# Nanobody recognition of tubulin-specific chaperone A

The target was tubulin-specific chaperone A from Saccharomycodaceae.

Target sequence: MPPSKLYIKTKALERLLKEEDYYKKELQDQQKLVNTLKDDKSVDPYELKKHIEVLQDTERLFPSLYQKIDEFKVDLENYLKEFSKDSGVSSVQNESSESAPNTNTEAPTANGHGSLSPIDKVEIETLQPLIDELLQKATLAVKNFNSLH

Starting nanobody, numbered sequentially along the chain: QVQLVESGGGSVQAGGSLRLSCAASGTGFPFTLRGWFRQAPGKEREGVAALNTRKGTAYYADSVKGRFTVSLDNAKNTVYLQMNSLKPEDTALYYCAALLLRRGPGGSLSPTGYWGQGTQVTVSA

The two are predicted to dock like this:
């Protein structure tokens, strides 16, 4: 479907978390290779140095990667808050009590997001479990990285 | 490879009816969202109707309630939009949309959105 903002933000965070998994595996493989080459006396020291440099280049990716994960996590969280706020004004007194009528005839949607379309309603209902999973994964990933660095 | 193919567009006089179809192929997994949106020249796209395939509920834009009905034939993997009492303001390019949730390697859910190329509906006064 032509991408909604919710879909775009959800996919963007998902892609970053897949990149994290990819680079973690790549780092592990590069470390194993370097360890193997260090123990092999027939290896050209220049070739070993090349592999160490590749390993170091991969290591340098992680700080910016986790910064991006956190940024995209927060952006998605803020976007969802805008939709969950219906009108935002506190005293919506049309609740169960009396005279449902005298309040304004229409809740304002002044944020430029407007009312939810039929597709938006189904998309939110459908994506929410995935979004919750991605936000949890992103939170843990950033927390673990910060605790080690 | 997942594909969505719309059909059933055309020209009709106001008050007439059309039925749009959107056949999906290329996956054995059920889509979780099937829907329709439209775009008229110079206007923003508008969500028209959507089906939550898990709950079986349908939602409609206010501009089409009571006139349009979305339905699904699971055996043909085809969603329909029955459009009755058509008005000139319904003139637009109509796209079907779908959302698929799949489990990727490692068990994580991965959403993928799909849409067709669109079918033209023209309603003359």
């Amino acid at each position: 479907m032509p991408p909604s903002k919710l879909y775009i933000k959800t996919k963007a965070l998902e892609r970053l978390l897949k990149e994290e998994d990819y680079y973690k595996k790549e780092l592990q493989d590069q470390q194993k290779l370097v360890n193997t080459l260090k123990d092999d006396k027939s290896v050209d020291p220049y070739e070993l140095k090349k592999h160490i440099e590749v390993l170091q280049d991969t290591e340098r990716l992680f700080p910016s990667l986790y910064q991006k994960i956190d940024e995209f996590k927060v952006d998605l969280e803020n976007y969802l808050k805008e939709f969950s706020k219906d009108s935002g004004v506190s005293s919506v007194q049309n609740e169960s009590s009396e005279s449902a009528p005298n309040t304004n005839t229409e809740a304002p949607t002044a944020n430029g997001h407007g009312s939810l379309s039929p597709i938006d309603k189904v998309e939110i209902e459908t994506l929410q479990p995935l979004i919750d999973e991605l936000l949890q994964k992103a939170t843990l990933a950033v927390k673990n990285f910060n605790s080690l660095h | 490879q997942v594909q969505l193919v719309e059909s059933g567009g055309g020209s009709v006089q106001a008050g007439g009816s059309l039925r749009l179809s959107c056949a999906a192929s290329g996956t054995g997994f059920p889509f979780t969202l099937r829907g329709w949106f439209r775009q008229a020249p110079g206007k923003e796209r508008e969500g028209v109707a959507a089906l939550n395939t898990r709950k079986g509920t349908a939602y409609y834009a206010d501009s089409v309630k009571g006139r349009f009905t979305v339905s699904l034939d699971n055996a043909k993997n085809t969603v329909y939009l029955q459009m009755n009492s058509l008005k000139p303001e319904d003139t637009a390019l109509y796209y079907c949309a779908a959302l698929l949730l799949r489990r990727g390697p490692g068990g994580s859910l991965s959403p993928t959105g799909y849409w067709g190329q669109g079918t033209q509906v023209t309603v003359s006064a």

Every structure and effect described here came from computational prediction rather than measurement.

## Round 1: T32N/T57S

T32N/T57S was predicted to make essentially no difference to binding. In the binder's CDR1, asparagine lay against target T126 as threonine had. In CDR2, T57 had made no lasting contact, and serine only grazed target E125. A salt bridge appeared between binder R103 and target E133, without evident benefit. The starting design remained the reference.

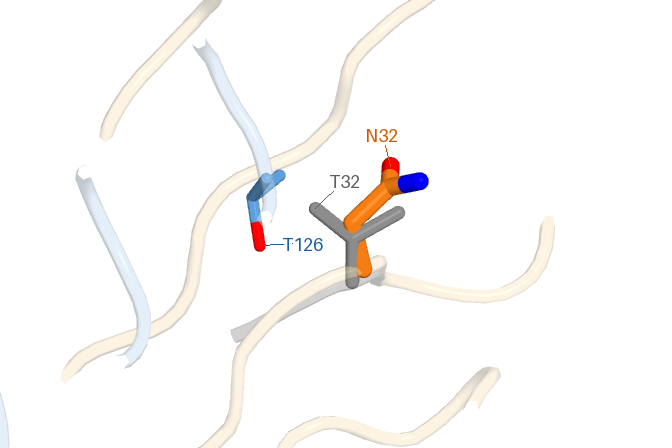
T32N beside target T126, with the old side chain gray, the new one orange and the target's residues blue. Throughout, dashed lines are the polar contacts of just the one model drawn; the text goes by what most predictions agree on, which may be fewer bonds.

## Round 2: L33E/L99P

In the model, L33E/L99P appeared to leave the binder far worse at binding. L33 in CDR1 had rested against target V122 and E123, and L99 in CDR3 against target Y7, T126 and L127. The variant could not be placed reliably. Glutamate may have been repelled by E123, or proline may have distorted CDR3. Neither was kept.

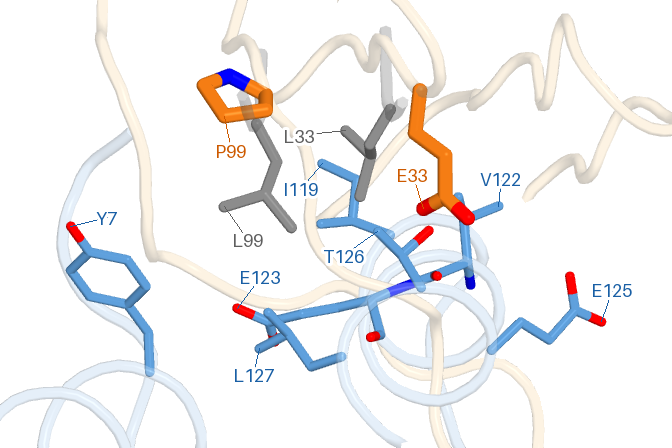
L33E/L99P laid onto the earlier design's pose, near target Y7, V122, E123, T126 and L127.

## Round 3: T112G/G113N

Compared with the reference, the binder carrying T112G/G113N showed a large gain in predicted affinity. CDR3 position 112 only skimmed target Y7, before and after. G113 had scarcely reached target M1 and Y7, whereas asparagine lay against Y7 and hydrogen-bonded to it through the backbone. Binder Y95 also gained contact with target M1, and binder L101 with target L130.

Moving the flexible glycine by one position may have helped the loop settle against the tyrosine, although neither replacement was tested alone. This variant became the reference.

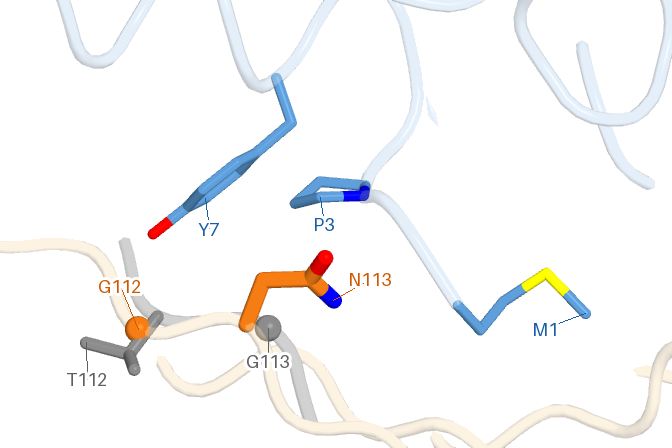
T112G/G113N with target M1, P3 and Y7.

## Round 4: Y59W/S108Q

Y59W/S108Q was predicted to impair binding severely. Y59 in CDR2 had leaned on target V122, while S108 in CDR3 had hydrogen-bonded to target K137. Both replacements were larger and might have crowded these sites, but no dependable complex emerged to show how. The reference stood.

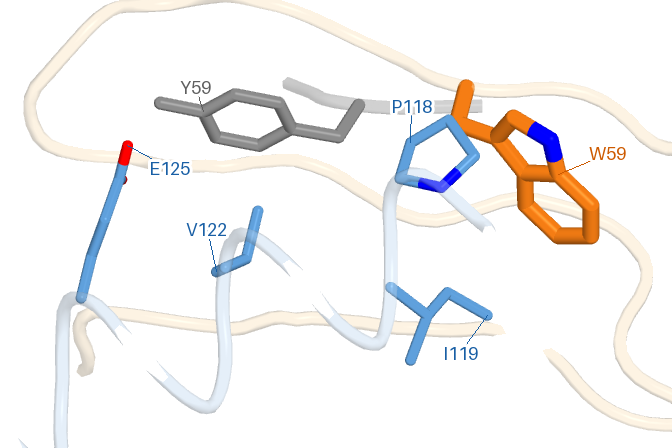
Y59W with target P118, I119, V122 and E125.

## Round 5: L33F/R103P

As modelled, L33F/R103P left the binder much poorer at binding, with its position uncertain. Binder L33 had fitted against target V122 and T126, where a rigid aromatic ring may have been too bulky. In CDR3, proline could not preserve the salt bridge from R103 to target E133 and would also restrict the backbone. Either could have caused the loss, and both were discarded.

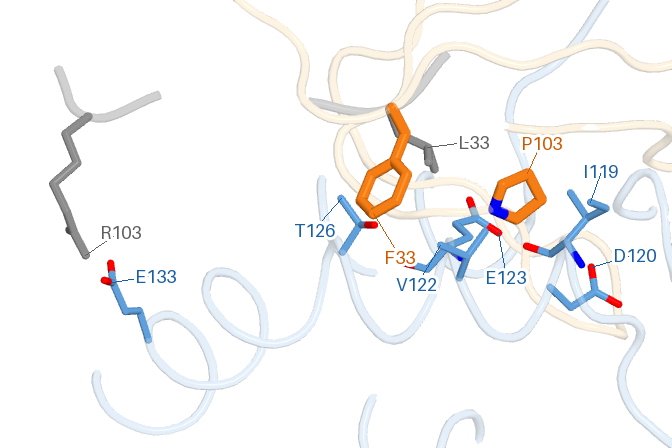
L33F/R103P laid onto the earlier design's pose, near target V122, E123, T126 and E133.

## Round 6: L33K/K55V

Against the reference, L33K/K55V brought a large loss of predicted affinity. Lysine put a charge where binder L33 had met target V122 and T126. Valine removed one from CDR2, where K55 had lightly touched target E125. No reliable arrangement was found, so the cost of burying one charge and losing another remained conjecture. The reference was retained.

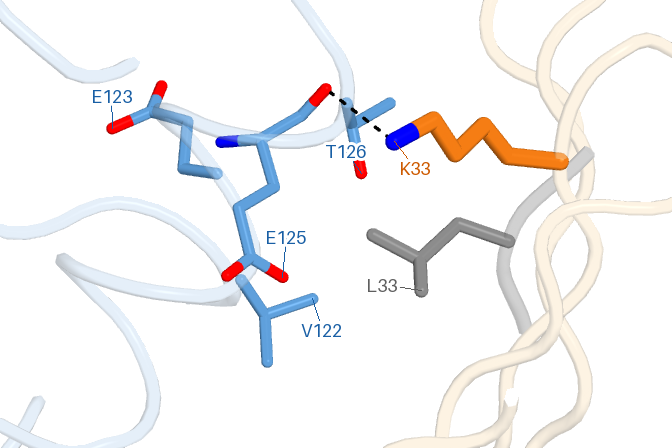
L33K with target V122, E123, E125 and T126.

## Round 7: L33E/S108F

L33E/S108F was expected to weaken binding greatly, and the complex was again ill defined. Glutamate was a poor chemical match for leucine's contacts with target V122 and T126, and phenylalanine lacked the hydroxyl with which binder S108 bonded to target K137. L33E had now accompanied a large loss with different partners, which cast suspicion on it without isolating it. Neither replacement went forward.

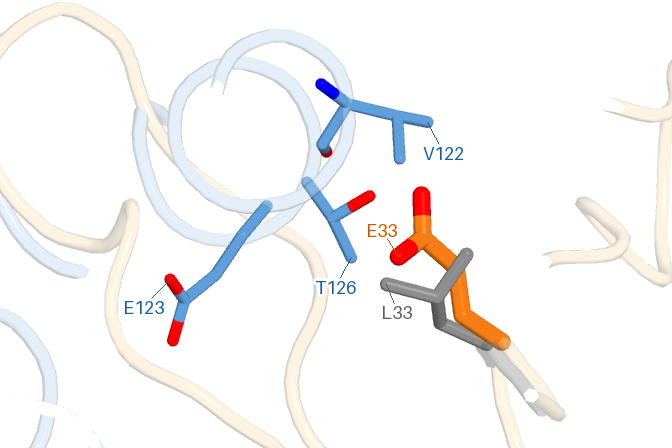
L33E laid onto the earlier design's pose, near target V122, E123 and T126.

## Round 8: T32I/Y59T/R103L

In the model, T32I/Y59T/R103L appeared to make the binder far worse at binding. Isoleucine replaced a polar neighbor of target T126, threonine removed the ring that had covered target V122, and leucine gave up the charge that paired with target E133. Without a trustworthy structure, the loss could not be apportioned. The reference was unchanged.

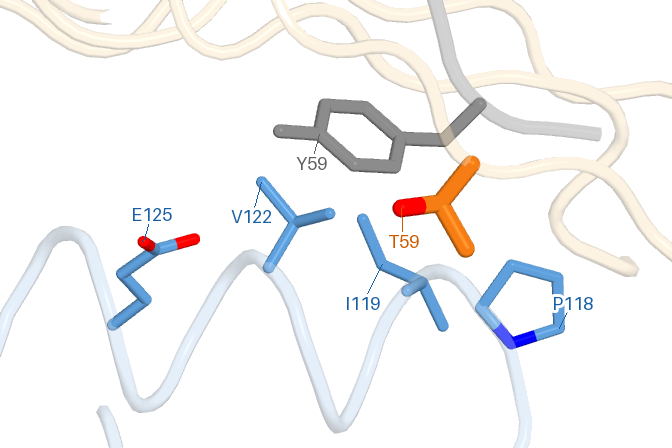
Y59T with target P118, I119, V122 and E125.

## Round 9: L101V/P111A

Relative to the reference, the binder with L101V/P111A showed a gain in predicted affinity. In CDR3, L101 had pressed against target L130, while valine lightly touched T126, L127 and L130. Binder P111 had contacted target Y7, E14 and L130; alanine instead made backbone hydrogen bonds to Y7 and K11.

The binder shifted, bringing its framework F37 against target M1 and P2 as its R45 lost contacts there. Smaller side chains, and an amide hydrogen that proline lacks, may have let the loop seat better. The pair entered the reference together.

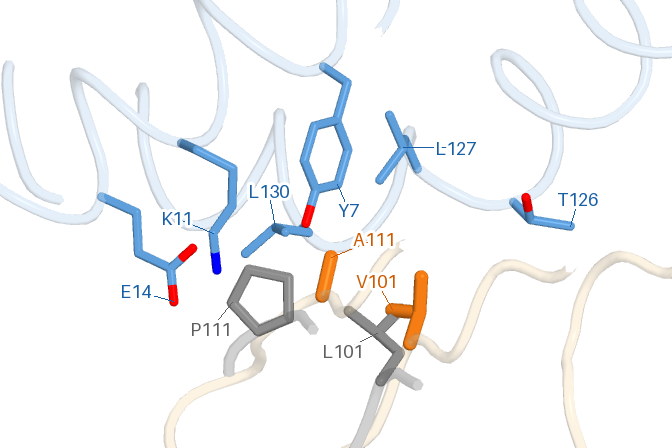
L101V/P111A with target Y7, K11, E14, T126, L127 and L130.

## Round 10: V101W/L109G

V101W/L109G was predicted to impair binding greatly. Tryptophan made fuller contact with target T126 and L130 than valine had. In the same loop, however, L109 had covered target P129, L130 and E133 and hydrogen-bonded to E133 through its backbone, and glycine kept none of this. The bonds from binder S108 to target K137 and binder Y114 to target M1 also vanished. Lost leucine packing or tryptophan's bulk may have unseated CDR3, and the reference stood.

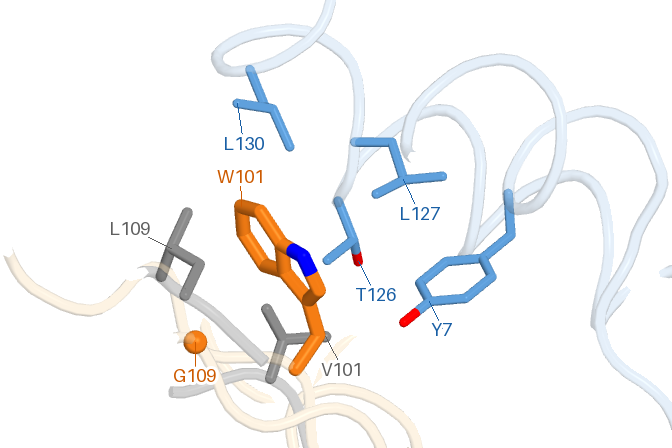
V101W/L109G near target Y7, T126, L127 and L130, with the old binder laid onto the new pose.

## Round 11: A98P/G112S

As modelled, A98P/G112S left the binder much worse at binding, with no convincing placement. In CDR3, A98 had had no persistent target contact and G112 had only brushed target Y7, so contacts did not explain the result. Both replacements restrict backbone freedom and may have disturbed the loop's shape. They were dropped.

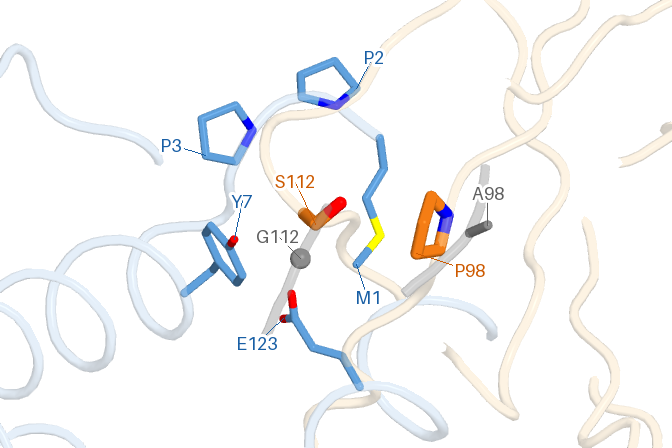
A98P/G112S laid onto the earlier design's pose, near target M1, P2, P3, Y7 and E123.

## Round 12: L33V/R54K

Compared with the reference, L33V/R54K showed essentially no change in predicted affinity. At binder position 33, valine kept the contact with target V122 and exchanged E123 for T126. In CDR2, R54 had grazed target E125 and P129, and lysine made no stable contact. The binder shifted, its R45 and Y95 meeting target M1 as its F37 withdrew. A smaller aliphatic residue thus seemed tolerable at 33, but the reference was retained.

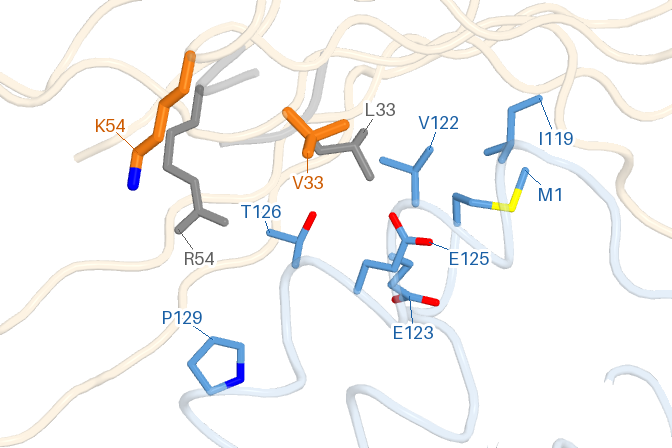
L33V/R54K with target V122, E123, E125, T126 and P129.

## Round 13: L100V/R102Y/S110T

L100V/R102Y/S110T, all in CDR3, was predicted to improve binding. Valine brushed target T126 where leucine had made no regular contact, and position 102 stayed clear of the target throughout. S110 had only skimmed target E14 and L130, whereas threonine hydrogen-bonded to K11 and E14, its branched side chain perhaps holding the hydroxyl in place.

Binder K55 gained a salt bridge to target E125, and binder L99 gained contact with target E123 and T126, although the backbone bonds from binder A111 and N113 to target Y7 were lost. No single replacement could be credited, and all joined the reference.

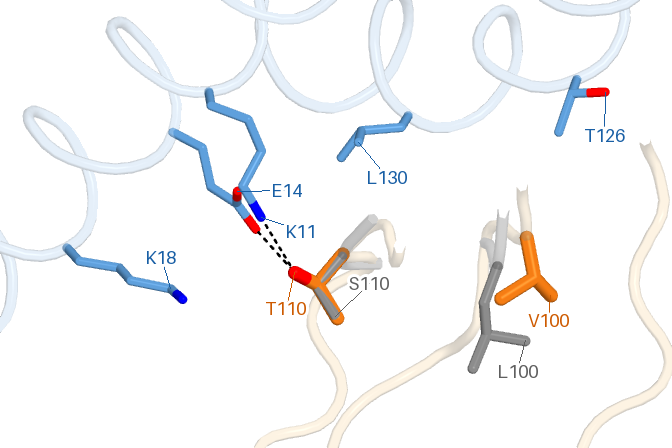
L100V and S110T with target K11, E14, K18, T126 and L130.

## Round 14: L33N/N113V

In the model, L33N/N113V appeared to leave the binder worse at binding. Asparagine at 33 kept leucine's contact with target V122 and hydrogen-bonded to T126, but no longer met E123. Valine at 113 still touched target Y7, yet lost asparagine's contact with target M1 and the hydrogen bond to its backbone. Binder A50 and N52 also parted from target I119 and V122, respectively. The new bond apparently did not repay these losses, and the reference stood.

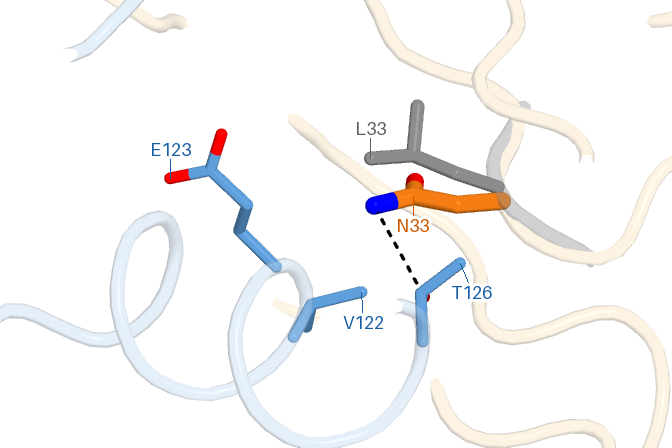
L33N near target V122, E123 and T126, with the old binder laid onto the new pose.

## Round 15: A50L/Y59W

Against the reference, the binder carrying A50L/Y59W showed a large loss of predicted affinity. In CDR2, A50 had nestled against target P118, I119 and V122; leucine lost P118 and reached M1. Binder Y59 had spanned target P118, K121, V122 and E125, hydrogen-bonding to E125, while tryptophan touched only P118 and I119. The added bulk may have displaced a close-fitting surface. Neither replacement was kept.

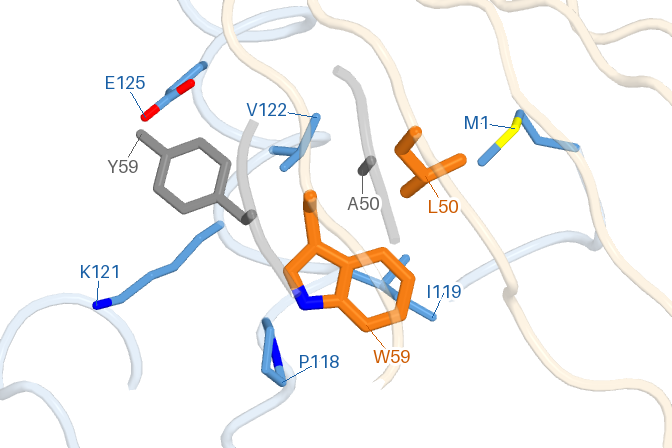
A50L/Y59W with target M1, P118, I119, K121, V122 and E125.

## Round 16: A111L/Y114K

A111L/Y114K was predicted to impair binding severely. In CDR3, alanine's light touches gave way to leucine's fuller contact with target Y7, T10, L127 and L130, with backbone hydrogen bonds to K11 and E14. Lysine, however, lost the backbone-to-backbone bond between binder Y114 and target M1. Binder A97 also left M1, and binder S108 lost its bond to target K137. Local gains may have come at the expense of the loop's other anchors, and the pair was discarded.

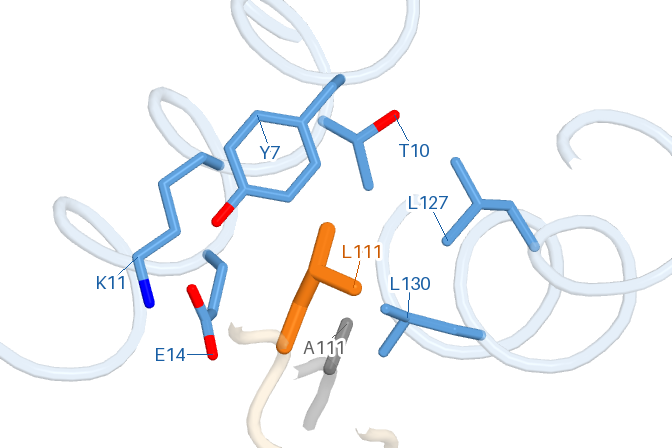
A111L with target Y7, T10, K11, E14, L127 and L130.

## The resulting design

The best design was that of round 13, carrying L100V/L101V/R102Y/S110T/P111A/T112G/G113N. It was predicted to bind far better than the starting nanobody, with a confidently modelled interface.

Final sequence: QVQLVESGGGSVQAGGSLRLSCAASGTGFPFTLRGWFRQAPGKEREGVAALNTRKGTAYYADSVKGRFTVSLDNAKNTVYLQMNSLKPEDTALYYCAALVVYRGPGGSLTAGNYWGQGTQVTVSA

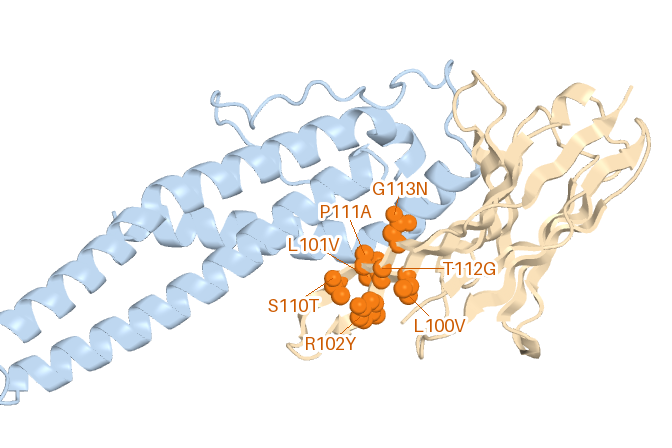
The whole final complex, with the target pale blue, the binder pale orange and side chains that differ from the start as orange spheres.

## What the target wanted from a binder

Because replacements came in groups, these preferences remained inferences. Along the target helix from P118 to K137, the predictions favored close-fitting nonpolar side chains on the binder: leucine or valine at 33, a small alanine at 50, leucine at 99 and 109, and valine at 101. They also favored retaining binder Y59, whose ring covered target V122 and whose hydroxyl could bond to E125. Charged target residues had complementary binder partners: N52 and K55 for E125, R103 for E133, S108 for K137, and T110 for K11 and E14.

At the target's N-terminus and Y7, the predictions favored a compact, adaptable CDR3 with A111, G112 and N113. The backbone of binder Y114 bonded to target M1, and framework F37, R45 and W115 gathered around the chain's end.

The predictions disfavored variants with charge or an aromatic ring at binder position 33, extra bulk at 50, 101, 108 or 111, proline at 98, 99 or 103, or the loss of Y59, R103 or L109. Added contact at one position counted for little when the surrounding contacts gave way.